Engineer: How does a minibinder grip a helical surface rich in methionine, greasy and flexible but bordered by charges? The target is the viral A-type inclusion protein from Spirosoma, possibly just one domain of it.

Target sequence: MNQVKTAITIVLGFALVACQSNSSTGSEGSSAESTEQATTSSSAIADVEKQIMAVHDSVMPAMSDLMRLRKQINQQLTELDAKPASKELTQRKEQGRNLTAELTKAEEGMMAWMHQYNGDTLKTLSEDKALDYLKDQHQKVNAMSQLMRKSITDAQTYLK

Starting binder: SEEIFDRIARILDKLAGRGNKIIVRFFRYMFGPLFRELEAADDDDDKDEVIEDLIEFLRQMLKYFDDDEVRRAIQRLIKIAEERKNN

Predicted starting complex, target first:
């Protein structure tokens, strides 16, 4: 029974509805030229918010894989500790410890980003500052996503 | 069908109403599959694995929420889950 590995897949599908329903650009707004810049700025803000959420939602399934891989590596380290020491085992254990540290760093980085990312901050900012904030957050969530993917791939290679 | 997951959902709804929407979205994503796995589990070993993962996510929630009422509710759920794992 491989519940944890498959339970994180996007079976629920409600993330698609959330992305579509938050785009407010589909209504009658073509009457005033003076609001064209404001409408364009609001659309740009919504687009970056959607990109941020898409990145976040695309890596959430990997969080359970990350936790499973860390548990698997830790189990192997325990088994290696029961064996007679050798240079090869010492190198294998050091590699395993480094990988569990990388997995933990990736997990903590994504959790920290989720904790500090605050949609209410956008409401207090001018449009220019809101866009700057979102571009910064987009870069941060992309960096966390890449860290997670790398740590997972490295752990999978190690466990082969 | 598990009352623990109903209580988790109510805590997350309250937290989302307090502006913790992004991290609440994450926990909803993680707990949903766990609920389905627990309902589908046929034996106690499979249930214990799901309950252990549940406890881990509840402990993660404690790291991110300072409200005493919410923290006590989460801690109570952890104790309930630990008791079920030991059955």
């Amino acid at each position: 029974m491989n519940q944890v590995k498959t339970a994180i897949t996007i079976v629920l599908g409600f993330a698609l509805v959330a992305c579509q329903s938050n785009s407010s650009t589909g209504s009658e707004g073509s009457s005033a030229e003076s609001t064209e810049q404001a409408t364009t700025s609001s659309s740009a803000i919504a687009d970056v918010e959607k990109q941020i959420m898409a990145v976040h939602d695309s890596v959430m399934p990997a969080m359970s894989d990350l936790m499973r891989l860390r548990k698997q590596i830790n189990q192997q380290l325990t088994e290696l500790d029961a064996k007679p020491a050798s240079k090869e085992l010492t190198q294998r254990k050091e590699q395993g410890r480094n990988l569990t540290a990388e997995l933990t760093k990736a997990e903590e980085g994504m959790m920290a980003w989720m904790h500090q990312y605050n949609g209410d901050t956008l409401k207090t900012l001018s449009e220019d500052k809101a866009l700057d904030y979102l571009k910064d957050q987009h870069q941060k969530v992309n960096a966390m996503s890449q860290l997670m993917r790398k740590s997972i791939t490295d752990a999978q290679t190690y466990l082969k | 069908s598990e009352e623990i997951f109903d209580r988790i959902a109510r805590i997350l709804d309250k937290l989302a109403g307090r502006g913790n929407k992004i991290i609440v979205r994450f926990f909803r994503y993680m707990f949903g599959p766990l609920f389905r796995e627990l309902e589908a589990a046929d034996d106690d070993d499979d249930k214990d694995e799901v309950i252990e993962d549940l406890i881990e996510f509840l402990r993660q929630m404690l790291k991110y929420f300072d409200d005493d009422e919410v923290r006590r509710a989460i801690q109570r759920l952890i104790k309930i889950a630990e008791e079920r794992k030991n059955n």

Analyst: It needs shapes that fit the nonpolar patch and polar partners for the rim, and it approaches with helices 2 and 3. All structures and binding effects here are computed, not measured, and may be mistaken. Each step edits the template, the best binder so far.

Engineer: What do Tyr29Arg and Asp53Asn do?

Analyst: The pair is expected to hurt. On helix 2, Tyr29 lies against the target's Met60 and Pro61, whereas arginine moves to target Asp57, probably leaving that nonpolar spot uncovered. Binder position 53, on helix 3, loses its faint contact with target Lys71.

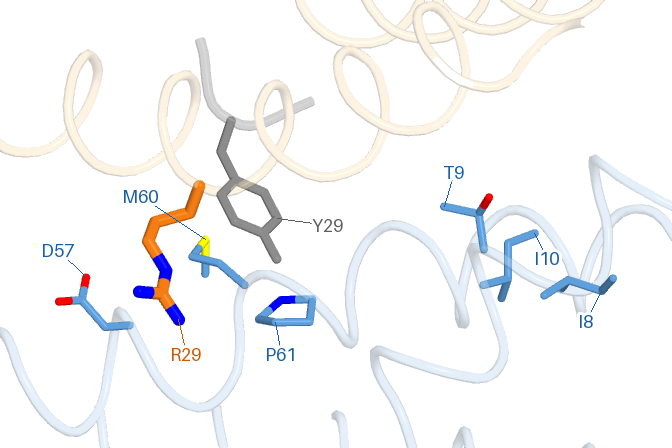
Tyr29Arg near target Asp57, Met60 and Pro61, with the old side chain gray, the new one orange and target residues blue. Here and below, any dashes link polar atoms that lie close in one sampled model; the text goes by what most predictions agree on, which may be fewer bonds.

Engineer: And Phe26Leu with Met30Phe, both on helix 2?

Analyst: Predicted affinity is lower. Phe26 nestles among target Met60, Met63, Met111 and Met114; leucine reaches only Met60 and Met114. Position 30 touches target Ser64 either way. Leucine may cover the cluster too poorly, though the edits are not separated.

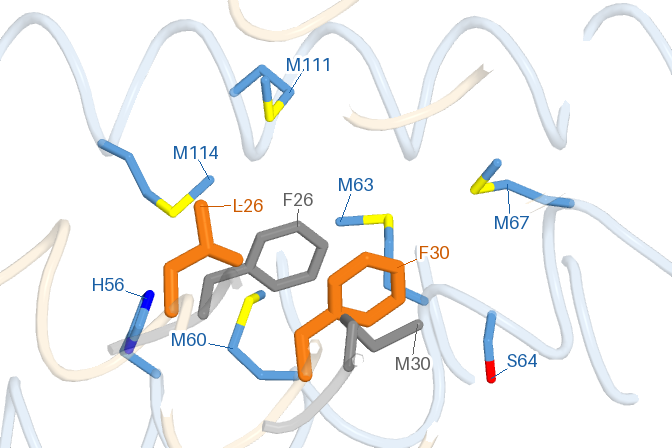
Phe26Leu and Met30Phe with target Met60, Met63, Ser64, Met111 and Met114.

Engineer: What about Phe26Asn and Tyr64Leu?

Analyst: This variant is predicted to bind far worse, and no reliable pose emerges. A small amide plausibly suits the methionine cluster badly, while helix 3 also gives up the ring that rests on target Met111 and His115.

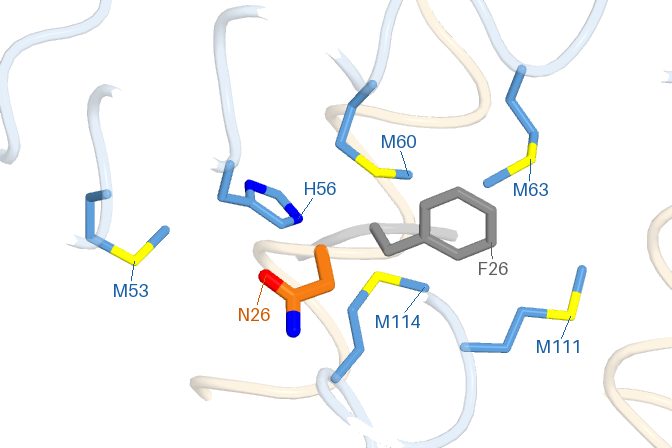
Phe26Asn with target Met60, Met63, Met111 and Met114.

Engineer: How do Phe26His and Glu37Asp fare?

Analyst: Predicted binding is about unchanged. Histidine loses target Met60 but keeps Met63, Met111 and Met114, suggesting that a flat ring matters more here than greasiness alone. Position 37, further along helix 2, gives up only a glancing contact with target Val4.

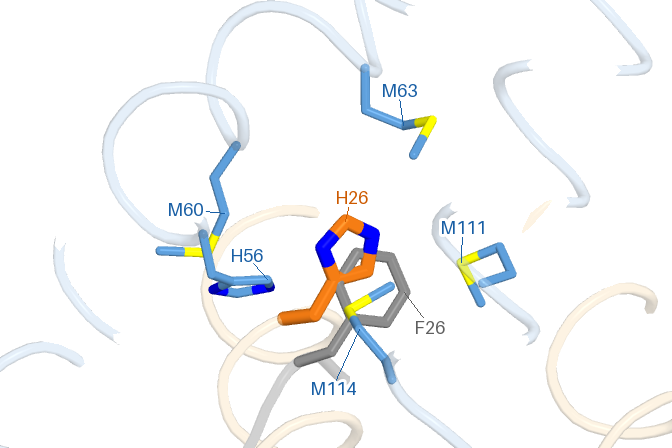
Phe26His with target Met60, Met63, Met111 and Met114.

Engineer: Next, Ile22Met with Phe27Gln?

Analyst: These helix 2 edits are predicted to diminish binding. Ile22 fits against target Met53, Trp113, Met114 and Tyr117, but methionine retains only Met114, perhaps because a flexible chain settles there less well. Gln27 loses the phenylalanine's slight touch on target Met111.

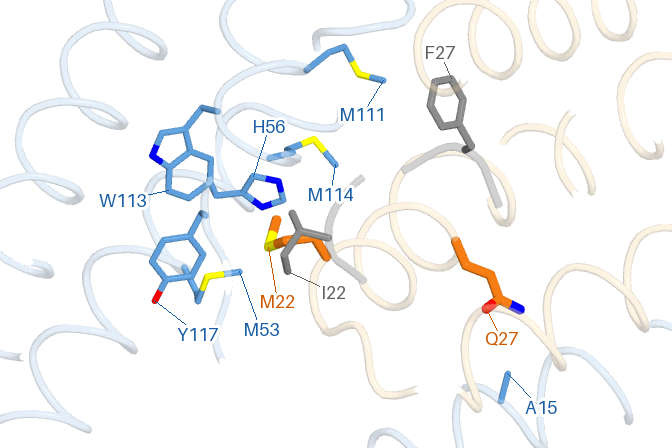
Ile22Met and Phe27Gln with target Met53, Met111, Trp113, Met114 and Tyr117.

Engineer: What follows from Asp46Glu and Tyr64Leu, on helix 3?

Analyst: The result is lower predicted affinity. Leu64 still meets target Met111, but trades packing on His115 for a backbone hydrogen bond, and binder Ile23 loses that histidine too. Position 46 merely stops brushing target Met1, so the missing ring seems the likelier cause.

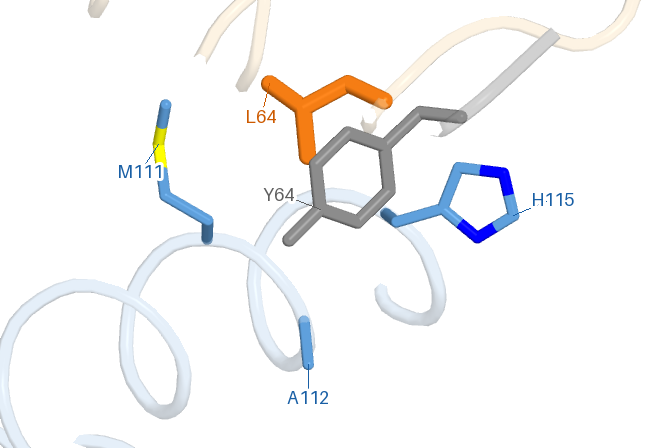
Tyr64Leu with target Met111, Ala112 and His115.

Engineer: And Asp46Glu alongside Ile23Val?

Analyst: That combination is expected to hurt. On helix 2, Ile23 spans target Met111, Met114 and His115, whereas valine meets Asn118 in a shifted pose. The shorter side chain may fit less snugly, although Glu46, again without steady contact, could contribute.

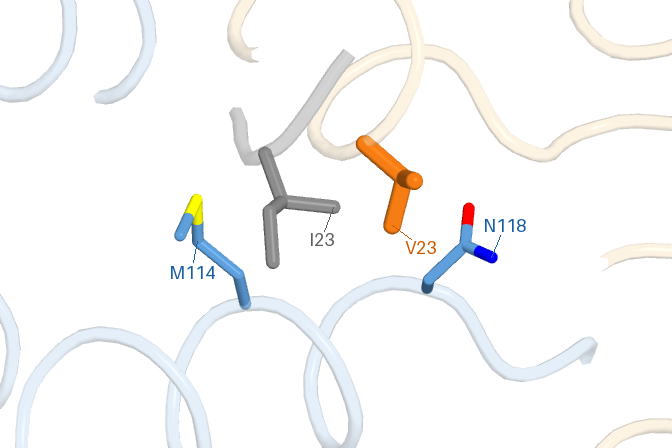
Ile23Val with target Met114 and Asn118, the old binder laid onto the new pose.

Engineer: What happens with Lys21Glu and Ile22Pro?

Analyst: They are predicted to boost binding greatly, and both enter the template. Pro22 keeps isoleucine's partners, target Met53, Trp113, Met114 and Tyr117, and adds packing and a backbone hydrogen bond with His56. As the pose shifts, binder Asn20 gains a hydrogen bond to the backbone of target Met114. Proline is often comfortable near a helix's start, and its compact ring may seat this one better. Position 21 makes no steady contact before or after, but its charge reversal could share the credit.

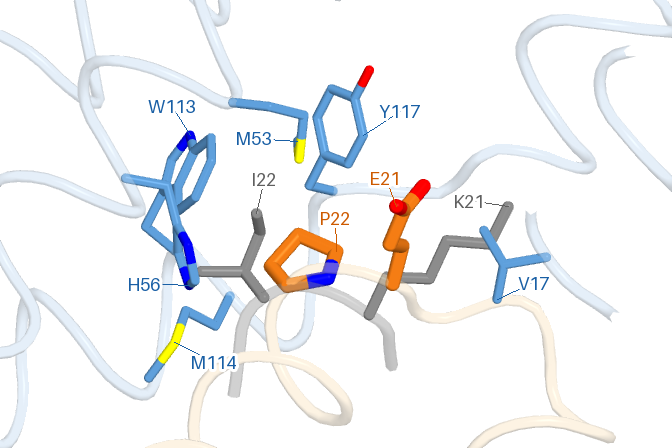
Ile22Pro and Lys21Glu with target Met53, His56, Trp113, Met114 and Tyr117, the old binder laid onto the new pose.

Engineer: From that template, Pro22Asp and Asp53Asn?

Analyst: Predicted affinity drops sharply, and the complex has no dependable pose. Aspartate would bring a charge into proline's largely nonpolar pocket, which is probably costly. Asn53 also removes a negative charge near target Lys71.

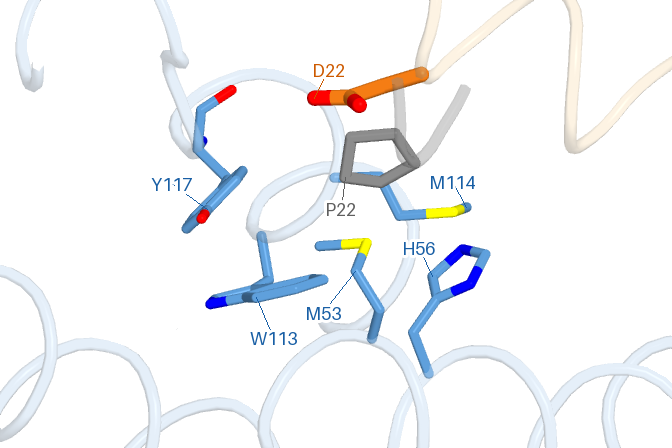
Pro22Asp with target Met53, His56, Trp113, Met114 and Tyr117, the variant laid onto the earlier design's pose.

Engineer: What of Phe5Asn on helix 1 and Phe35Trp on helix 2?

Analyst: The design is predicted to bind worse. Neither position touches the target steadily before or after, yet binder Asn20 loses its hydrogen bonds to the backbone of target Met114 and His115. The effect may be indirect, through the binder's own packing.

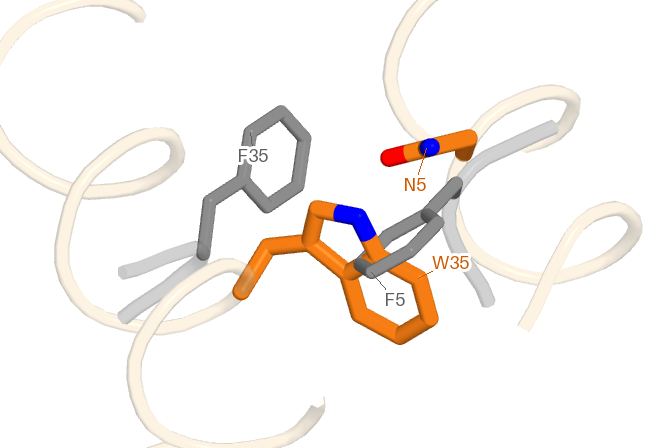
Phe5Asn and Phe35Trp, the old binder laid onto the new pose, with no target residue close enough to draw.

Engineer: How about Ile23Trp with Phe65Asn?

Analyst: Together they are expected to hurt badly. Trp23 keeps target Met114, hydrogen-bonds to its backbone and gains Met111, but loses His115. Asn65, in the loop after helix 3, also abandons that histidine. Uncovering it may outweigh anything the larger ring adds.

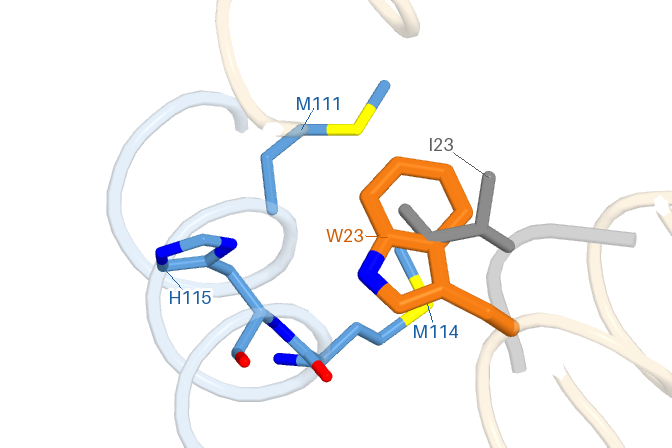
Ile23Trp with target Met111, Met114 and His115.

Engineer: And Arg18Phe on helix 1 with Pro33Glu on helix 2?

Analyst: These are expected to help, and both join the template. Neither new residue contacts the target steadily, and Arg18 only grazes target Asp120, so direct contacts do not explain it. Removing a mid-helix proline may let the binder settle differently. Its Met61 and Phe65 now reach target Met111, and its Gln60 switches hydrogen-bond partner from target Arg70 to Glu107.

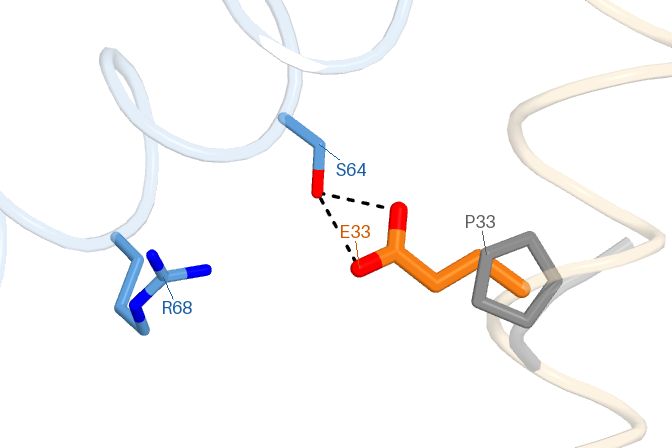
Pro33Glu with target Ser64 and Arg68, the old binder laid onto the new pose.

Engineer: What do Asn20Pro and Tyr64Leu do to this template?

Analyst: Predicted affinity is much lower. Asn20, in the loop before helix 2, hydrogen-bonds to the backbone of target Met114 and His115, which proline has no donor to do. Tyr64 now lies against target Val4, Ile8, Glu107, Glu108 and Met111, with hydrogen bonds to Glu107 and His115; leucine only rests on His115. Either loss could matter.

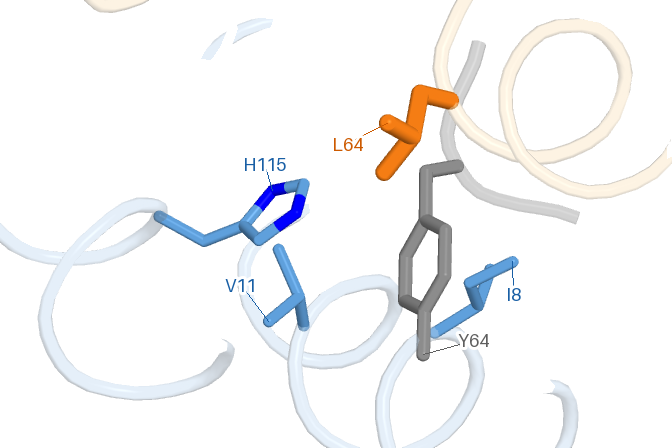
Tyr64Leu with target Ile8, Val11 and His115, the old binder laid onto the new pose.

Engineer: And Asn20Pro paired with Ile23Val?

Analyst: This is predicted to diminish binding severely. Pro20 touches target His115 without asparagine's hydrogen bonds, while Val23 keeps Met114 but loses His115. Both steps with Pro20 point to the amide's importance, though neither isolates it.

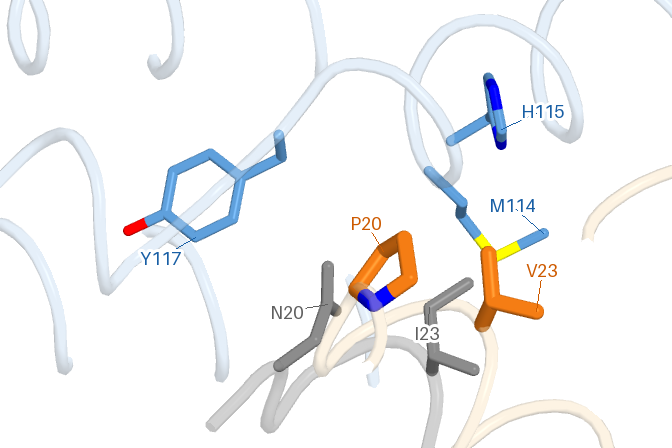
Asn20Pro and Ile23Val with target Met114, His115 and Tyr117, the old binder laid onto the new pose.

Engineer: What about Tyr64Trp with Arg71Leu?

Analyst: The variant is predicted to bind much worse. Tryptophan still covers target Ile8, Glu108 and Met111, but loses Val4 and the Glu107 hydrogen bond. Binder Glu56 also loses its salt bridge to target Lys71. Tyrosine's shape and hydroxyl seem to fit better than extra bulk, although binder position 71, on helix 4 with no steady contact, may act indirectly.

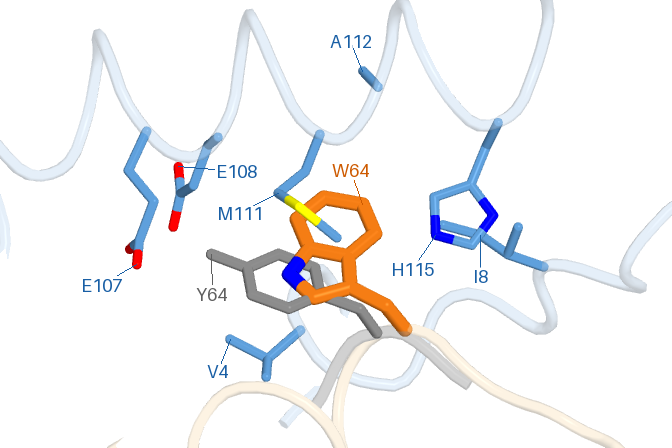
Tyr64Trp with target Val4, Ile8, Glu107, Glu108, Met111 and His115.

Engineer: Which design comes out best?

Analyst: The one carrying Arg18Phe, Lys21Glu, Ile22Pro and Pro33Glu. It is predicted to bind far better than the start, with a confidently modelled interface.

Final binder: SEEIFDRIARILDKLAGFGNEPIVRFFRYMFGELFRELEAADDDDDKDEVIEDLIEFLRQMLKYFDDDEVRRAIQRLIKIAEERKNN

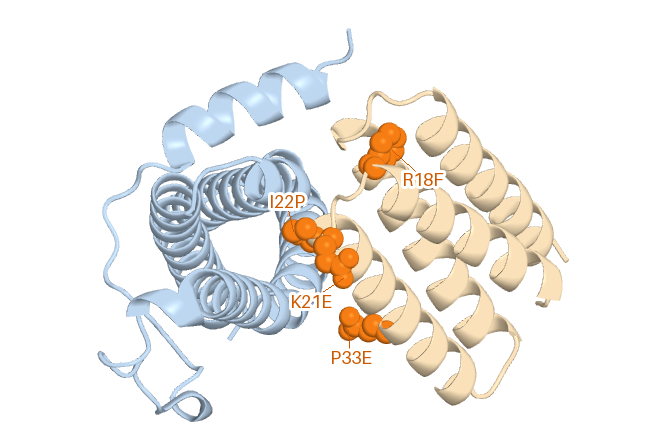
The final complex, target pale blue and binder pale orange, with side chains that differ from the start as orange spheres.

Engineer: So what does this target want?

Analyst: The predictions favor a closely fitted nonpolar center. On the binder, that means compact proline at 22 against target Trp113 and Tyr117, isoleucine at 23 against Met114 and His115, a flat ring at 26 among the methionines, and tyrosine at 29 over Met60 and Pro61. Tyr64 and Phe65 cover the area around target Met111 and His115.

At the rim, the favored design has Asn20 bonding to the target's backbone, Gln60 and Tyr64 to target Glu107, and salt bridges from Arg25 to target Asp57 and from Asp53 and Glu56 to target Lys71.

The predictions argue against charge or a long flexible chain at 22, leucine or asparagine at 26, resizing 23 or 64, and proline at 20. Since the edits come in pairs, each single-position preference remains an inference.